# Nanobody variants against a DUF1330 protein

The target was a bacterial DUF1330 domain-containing protein.

Target sequence: MSAYLVGDITITDAEAYAEYAKLVPSIIEKHAGRYLVRGGNAEIREGDWEPDRMVVLEFPSKQAAIDFLEDPAYAPVAAIRHANAETRLVLVEGYE

Starting nanobody, numbered sequentially along the chain: QVQLQESGGGLVQPGGSLRLSCAASGFTFSSYYMYWVRQAPEKGLEWVSTISPRGSKTYYKDSVKGRFTVSRDNAKNTLYLQMNSLKPEDAAQYYCARLDYRSGSLSYRGQGTQVTVSS

In silico complex, binder last:
Amino acid sequence: MSAYLVGDITITDAEAYAEYAKLVPSIIEKHAGRYLVRGGNAEIREGDWEPDRMVVLEFPSKQAAIDFLEDPAYAPVAAIRHANAETRLVLVEGYE
Amino acid sequence: QVQLQESGGGLVQPGGSLRLSCAASGFTFSSYYMYWVRQAPEKGLEWVSTISPRGSKTYYKDSVKGRFTVSRDNAKNTLYLQMNSLKPEDAAQYYCARLDYRSGSLSYRGQGTQVTVSS
């Protein structure tokens, strides 16, 4: 059953954040993840949620997504994002 | 095509105030987070402030909190930065910017407006 990481990222230091965006794809691929959305234009249609940069990652399982998040190689890369953006991140199981 | 044009810069004494404006066109301004960044001579771009599409959330670099106020008027497609209690370290070329969401960079910027602070 596929799982999805859905991120809403408000970038505060874009130059520093760009380093995170460069480093993270190889770690995602290590865990068989792939981008379904990587900063596609988001339109607000309903409600008061104001997303900024949207990311959707697909993983082959929830455990694969957790393994990505907990990979020691990811920790220093994630720290770049934490220092240079405000993130809302949700792990959600797929329909099938 | 995205166009951004800053104005309102000038020369002020320390402790003075300026109000910057940014006219936006070529995109749906009300749907985008907008940014102020600045660049001093021989330095990289420095993030200053961010405002959400509807203006409900504002973010500031720590060194400008309490002195600078970002706002927007979506009916006029205009972004503002009110700068109070200006210090010499605030002297820079100021740009309004929009994120290129795919790259994560602030590649959409105007030509900037110069703020000079001198005694």
């Amino acid at each position: 059953m596929s799982a999805y990481l859905v991120g809403d990222i408000t970038i505060t230091d874009a130059e520093a954040y760009a380093e995170y965006a460069k480093l993270v794809p190889s770690i995602i691929e290590k865990h068989a993840g792939r981008y379904l959305v990587r900063g596609g234009n988001a339109e607000i249609r309903e409600g008061d949620w104001e997303p900024d940069r949207m990311v959707v990652l697909e993983f082959p399982s929830k455990q694969a997504a957790i393994d990505f998040l907990e990979d020691p190689a990811y920790a220093p890369v994630a720290a770049i994002r934490h220092a240079n953006a405000e993130t809302r991140l949700v792990l959600v199981e797929g329909y099938e | 095509q995205v166009q951004l044009q800053e104005s309102g810069g000038g020369l002020v004494q320390p402790g003075g105030s300026l109000r910057l404006s940014c006219a936006a066109s070529g995109f749906t301004f009300s749907s985008y987070y907008m940014y102020w960044v600045r660049q001093a001579p021989e330095k990289g771009l420095e993030w200053v402030s961010t405002i959400s599409p509807r203006g409900s959330k504002t973010y500031y670099k720590d060194s400008v909190k309490g002195r600078f106020t970002v706002s927007r008027d979506n009916a006029k497609n205009t972004l503002y930065l009110q700068m109070n209690s200006l210090k010499p370290e605030d002297a820079a070329q100021y740009y309004c910017a929009r994120l290129d969401y795919r790259s994560g960079s602030l590649s959409y910027r105007g030509q900037g407006t110069q703020v000079t602070v001198s005694s």

All structures and binding outcomes were computed, not measured.

## 1. S105T

The predicted effect of S105T on binding was null. Ser105, in the binder's CDR3, only grazed target Ala14, and threonine's extra methyl group added no real contact. The starting design remained the parent sequence.

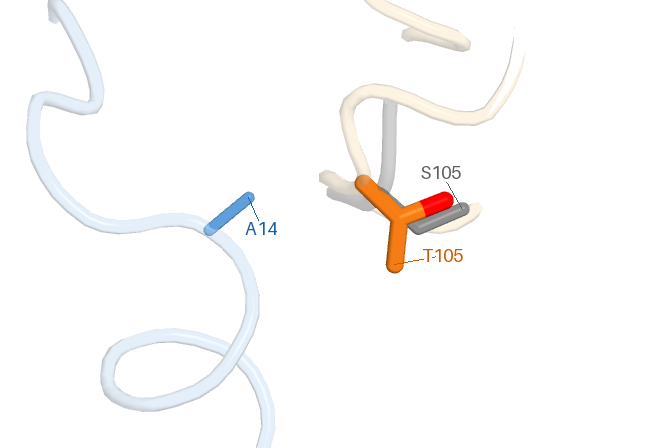
S105T beside target Ala14, with the old side chain gray, the new one orange and the target blue. In every panel, a dashed line is a polar contact in that particular model; the description keeps to bonds found in a majority of the models.

## 2. P53Y and S56L

This variant combined P53Y and S56L in CDR2, and the computed verdict was neutral. Tyr53 kept proline's contact with target Glu50, reached Ile44 and Pro51, and added backbone hydrogen bonds. Leu56 traded serine's hydrogen bond to target Glu50 for packing against Asp48 and Glu50, while binder Arg54 lost its packing there. Gains and losses may have cancelled, and neither mutation was kept.

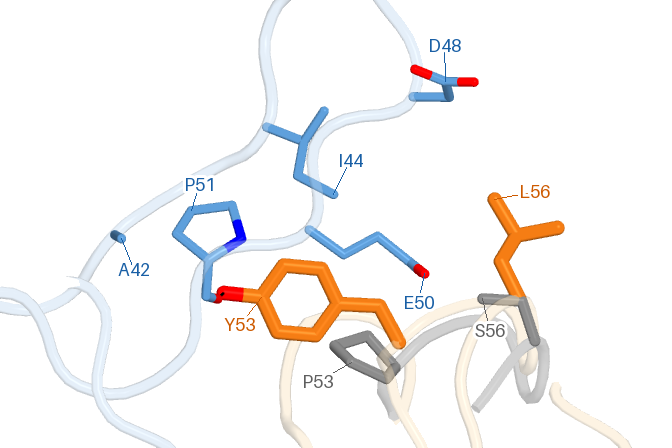
P53Y and S56L near target Ile44, Asp48, Glu50 and Pro51.

## 3. R54G and Y101R

Placed together in the parent sequence, R54G and Y101R seemed inconsequential for predicted binding. In CDR2, Gly54 gave up arginine's hydrogen bond to target Gly47 and its packing against Glu50, retaining a main-chain bond to Glu50. In CDR3, Arg101 lost tyrosine's packing against target Asp52 and Arg53 but bonded to the backbones of Ala42 and Asp52, perhaps compensating. The pair was dropped.

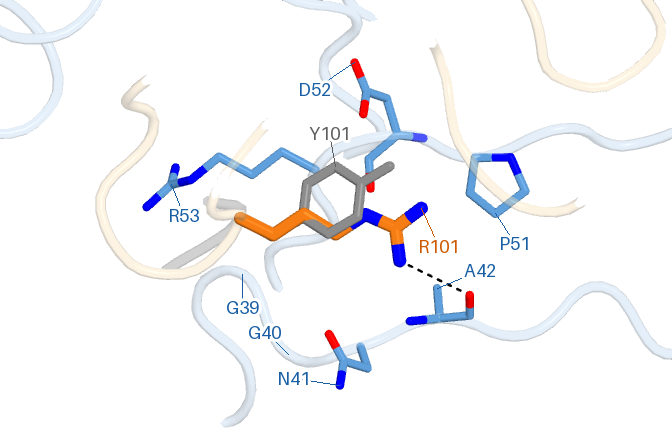
Y101R among target Gly39, Ala42, Asp52 and Arg53.

## 4. S52T

By the model's reckoning, the S52T variant was a far weaker binder than the parent sequence. Ser52 in CDR2 had nestled against target Glu50 and hydrogen-bonded to it; with threonine, the nanobody could not be placed reliably. Since threonine also has a hydroxyl, its extra methyl probably crowded the site. Serine stayed.

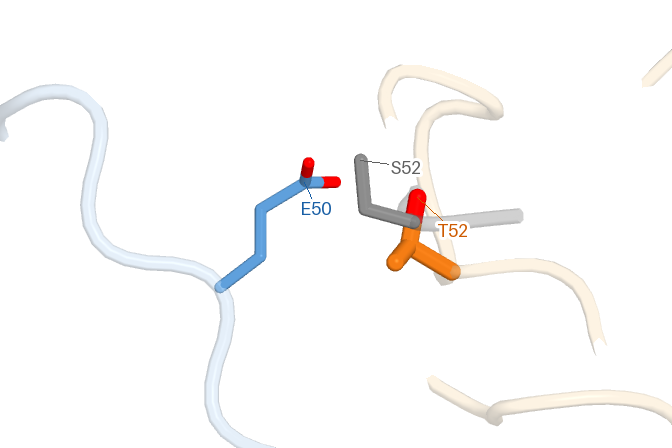
S52T beside target Glu50.

## 5. Y33F

Given Y33F, the variant was expected to fall short of the parent sequence in binding. Tyr33 in CDR1 had rested on target Thr10, Pro51 and Asp52 and hydrogen-bonded to the Glu50 backbone. Phenylalanine lacks only the hydroxyl, yet left the binding mode uncertain, suggesting that this bond mattered. Tyrosine was retained.

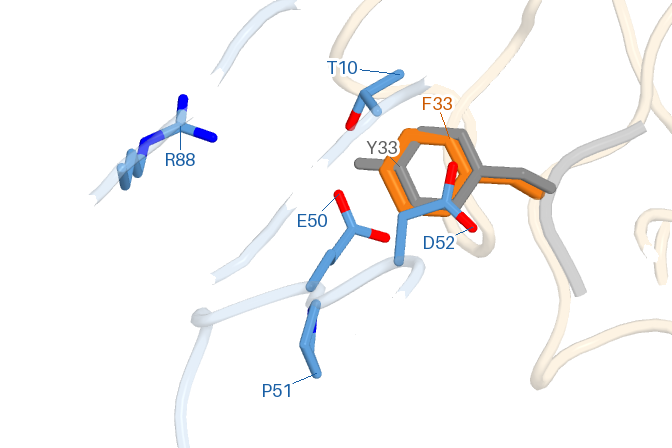
Y33F near target Thr10, Glu50, Pro51 and Asp52.

## 6. Y35R

For modelled binding, Y35R was beneficial. Tyr35 in CDR1 had hydrogen-bonded to the target's Ile11 backbone and to Asp52. Arginine preserved the first bond and replaced the second with a salt bridge, so charge pairing likely explained the gain. Y35R entered the parent sequence.

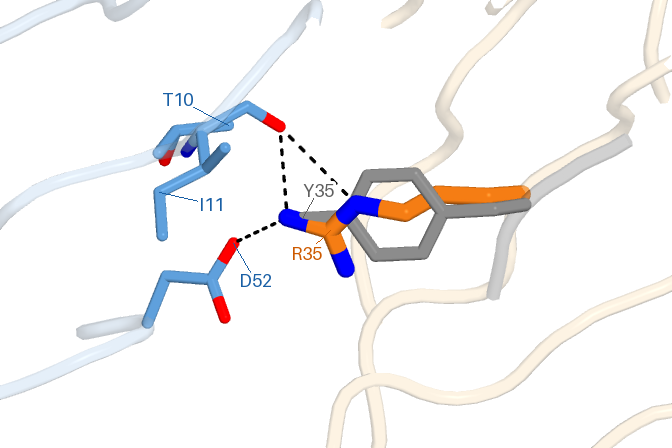
Y35R with target Thr10, Ile11 and Asp52.

## 7. Y32W and S52I

The joint effect of Y32W and S52I on binding was computed as strongly unfavorable, and both were discarded. No dependable complex emerged. Binder Tyr32 had merely brushed target Asn41, whereas binder Ser52 had hydrogen-bonded to target Glu50. Isoleucine, branched like threonine and lacking a hydroxyl, was the likelier culprit, though neither mutation was tested alone.

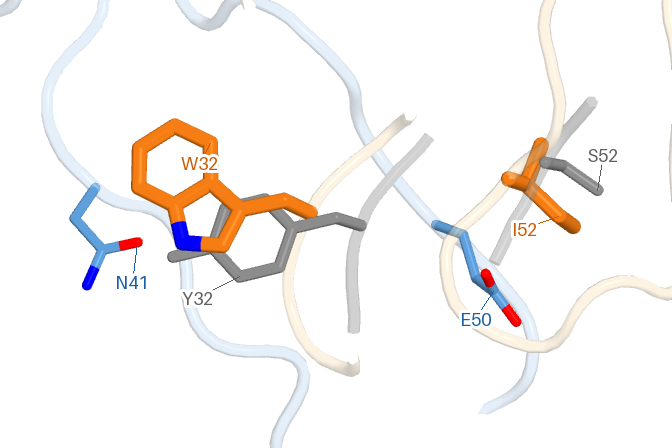
Y32W and S52I with target Asn41 and Glu50.

## 8. R35L

For R35L, the predicted verdict was severely destabilizing for binding. Leucine could supply neither arginine's salt bridge to target Asp52 nor its hydrogen bond to the Ile11 backbone, which plausibly explained why the nanobody found no clear position. Arginine stayed.

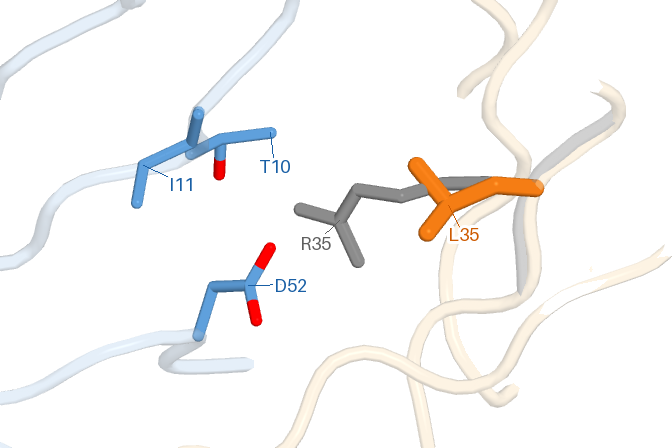
R35L, overlaid on the parent's pose, near target Thr10, Ile11 and Asp52.

## 9. S31N and R54F

Introduced together, S31N and R54F appeared favorable to modelled binding. Ser31 in CDR1 had made no lasting contact, but the longer Asn31 hydrogen-bonded to the backbones of target Ala42 and Ile44. Phe54 lost arginine's bond to target Gly47, kept the Glu50 contacts and laid its ring against Ile44 and Asp48. Binder Ser52 also regained packing against target Glu50. Either mutation could have driven the gain, and both were carried forward.

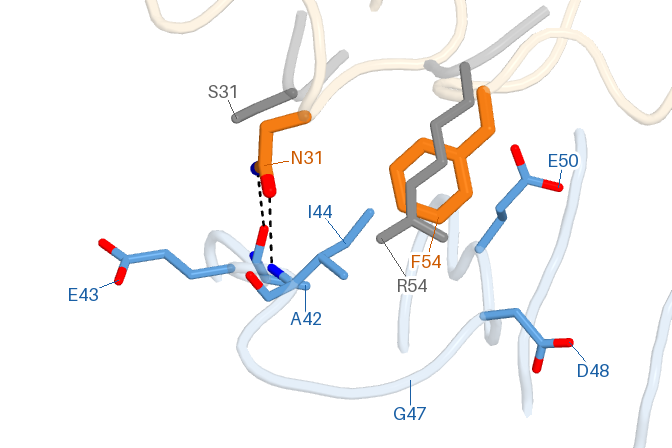
S31N and R54F near target Ala42, Ile44, Gly47, Asp48 and Glu50.

## 10. S52Y

The model judged the S52Y variant a much weaker binder than the parent sequence, and gave it no convincing placement. An aromatic ring was probably too large for the space where serine had hydrogen-bonded to target Glu50. The mutation was rejected.

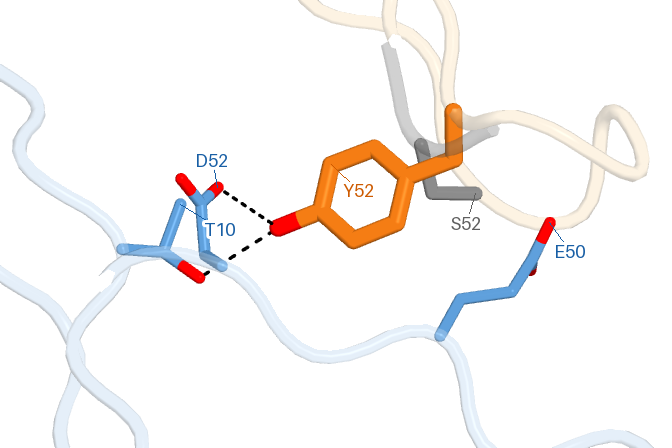
S52Y near target Thr10, Glu50 and Asp52.

## 11. N31I and R35M

With N31I and R35M, expected binding fell far below that of the parent sequence, and the complex was poorly defined. These nonpolar CDR1 replacements removed the groups that had bonded to the target backbone at Ala42, Ile44 and Ile11, along with the charge facing Asp52. Their shares of the loss could not be separated, and neither was kept.

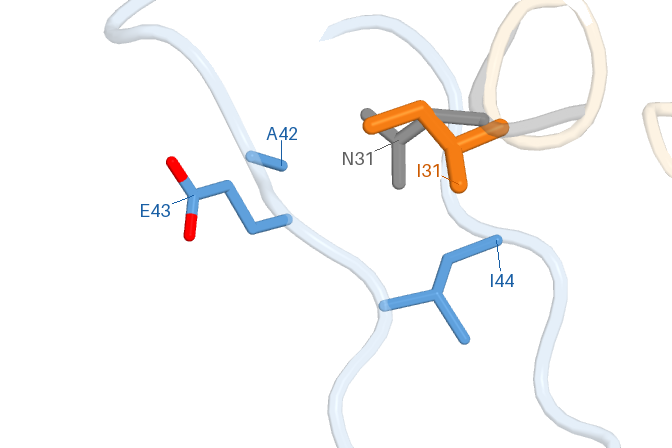
N31I, overlaid on the parent's pose, beside target Ala42, Glu43 and Ile44.

## 12. Y59P

Y59P was detrimental to predicted binding and was set aside. Tyr59 in CDR2 had covered target Thr10 and Glu86 and hydrogen-bonded to the latter, while proline held no steady contact. Binder Asn31 also lost its bonds to the target backbone, hinting that the disturbance spread across the interface.

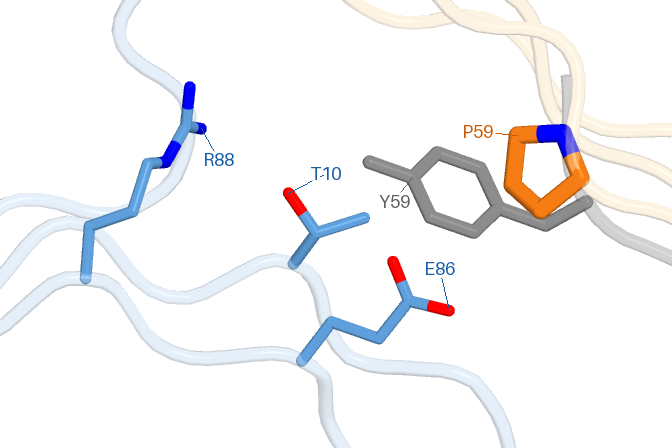
Y59P near target Thr10, Glu86 and Arg88.

## 13. R35Y

The reversion R35Y had an unfavorable computed effect on binding. Tyrosine still hydrogen-bonded to the target's Ile11 backbone and Asp52, but could form no salt bridge. This supported the inference that charge gave arginine its advantage, and the parent sequence stood.

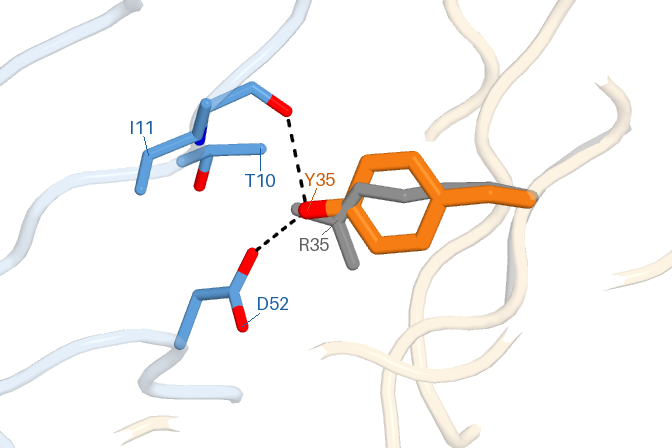
R35Y with target Thr10, Ile11 and Asp52.

## 14. R35V and S52R

The mutations were R35V and S52R, and the modelled verdict was heavily destabilizing for binding, with no trustworthy pose. Valine could not reproduce arginine's polar bonds to target Ile11 and Asp52. Binder Arg52 complemented target Glu50 in charge but may have been too bulky to replace serine. Either could have caused the loss, and both were dropped.

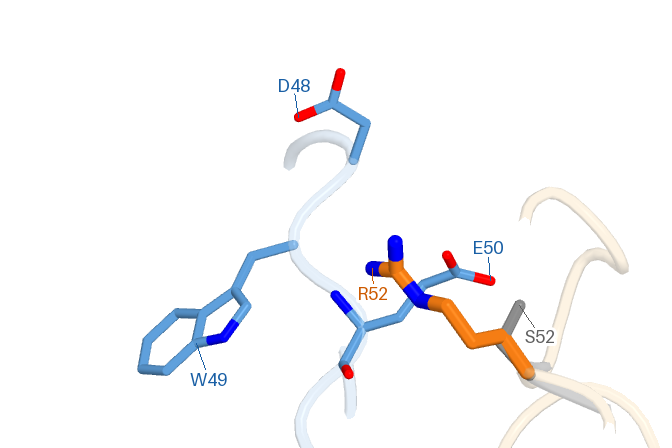
S52R, overlaid on the parent's pose, near target Asp48, Trp49 and Glu50.

## 15. G104L

In the parent sequence, G104L seemed favorable to predicted binding. Gly104 in CDR3 had only skimmed target Ile11, Ala14 and Arg53. Leucine packed against the target's helical Tyr17 and Ala18 and against Arg53, probably burying more nonpolar surface. Elsewhere, binder Tyr33 gained a hydrogen bond to target Thr10, binder Trp47 and Tyr59 added contacts with target Thr12, and binder Leu106 left target Ala14. G104L was carried forward.

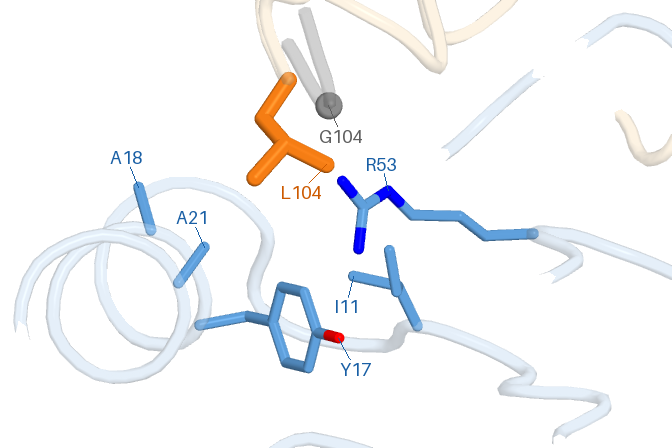
G104L among target Ile11, Tyr17, Ala18, Ala21 and Arg53.

## 16. Y59W and Y101N

By computation, the variant with Y59W and Y101N bound about as well as the parent sequence. Trp59 preserved tyrosine's contacts with target Thr10 and Glu86 but not Thr12. Asn101 stopped packing against target Asp52 yet still hydrogen-bonded to it and to Arg53. Binder Arg102 gained a backbone bond to target Gly39, possibly offsetting bonds lost by binder Tyr33 and Trp47. Neither mutation was adopted.

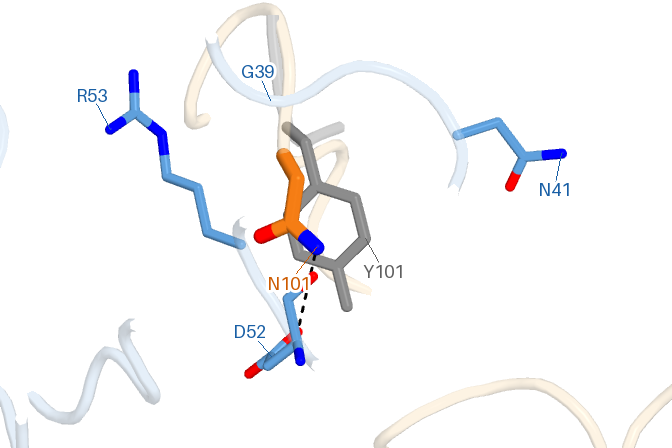
Y101N near target Gly39, Asn41, Asp52 and Arg53.

## 17. Y32F

Given Y32F, the variant was expected to roughly equal the parent sequence in binding. Either ring at this CDR1 position made only glancing contact with target Asn41. The Thr10 and Thr12 contacts on the target that had arrived with G104L disappeared, suggesting that they contributed little. Tyrosine stayed.

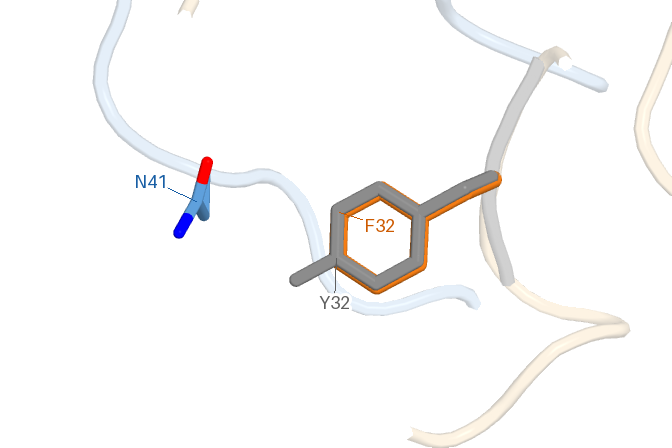
Y32F beside target Asn41.

## 18. R35Y with Leu104 present

R35Y was again detrimental to modelled binding. Tyrosine kept the bond to the target's Ile11 backbone and packed against that residue, but no longer engaged Asp52. The added packing apparently could not replace the salt bridge, and arginine was retained.

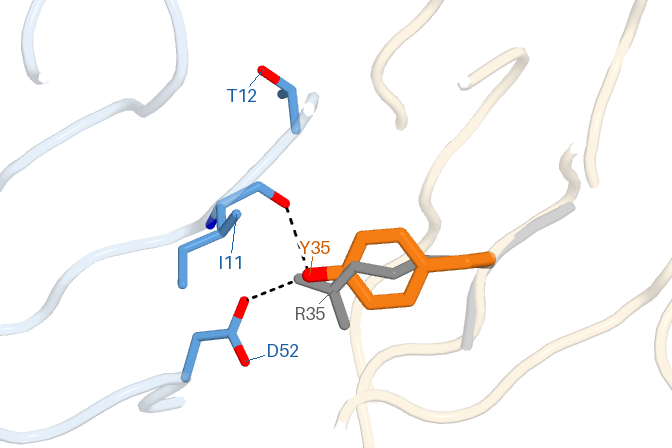
R35Y with target Ile11, Thr12 and Asp52.

## The resulting design and what the target favored

The best design came from variant 15 and carried S31N, Y35R, R54F and G104L. It ranked far above the start in predicted binding, with a confidently modelled interface.

Final sequence: QVQLQESGGGLVQPGGSLRLSCAASGFTFSNYYMRWVRQAPEKGLEWVSTISPFGSKTYYKDSVKGRFTVSRDNAKNTLYLQMNSLKPEDAAQYYCARLDYRSLSLSYRGQGTQVTVSS

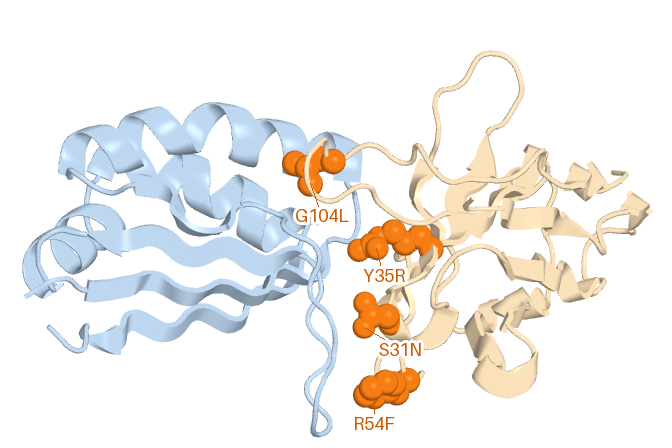
The final complex, with the target pale blue, the binder pale orange and side chains that differ from the start as orange spheres.

The predictions favored a binder organized around two acidic target residues, Glu50 and Asp52. Asp52 was best served by a long, positive arginine at binder position 35, which also reached the target's Ile11 backbone. Glu50 suited a small serine at binder position 52, with a tyrosine hydroxyl at 33 bonding to its backbone.

Around this polar core, the predictions favored leucine at binder position 104 against the target helix, an aromatic ring at 59 over target Thr10 and Glu86, and the binder pair Asn31 and Phe54 along the target loop around Ile44. Binder positions 32, 53, 56, 101 and 105 tolerated the mutations in neutral variants, mostly tested in pairs. The changes to avoid were uncharged side chains at 35, residues larger than serine at 52, loss of the hydroxyl at 33, and proline at 59.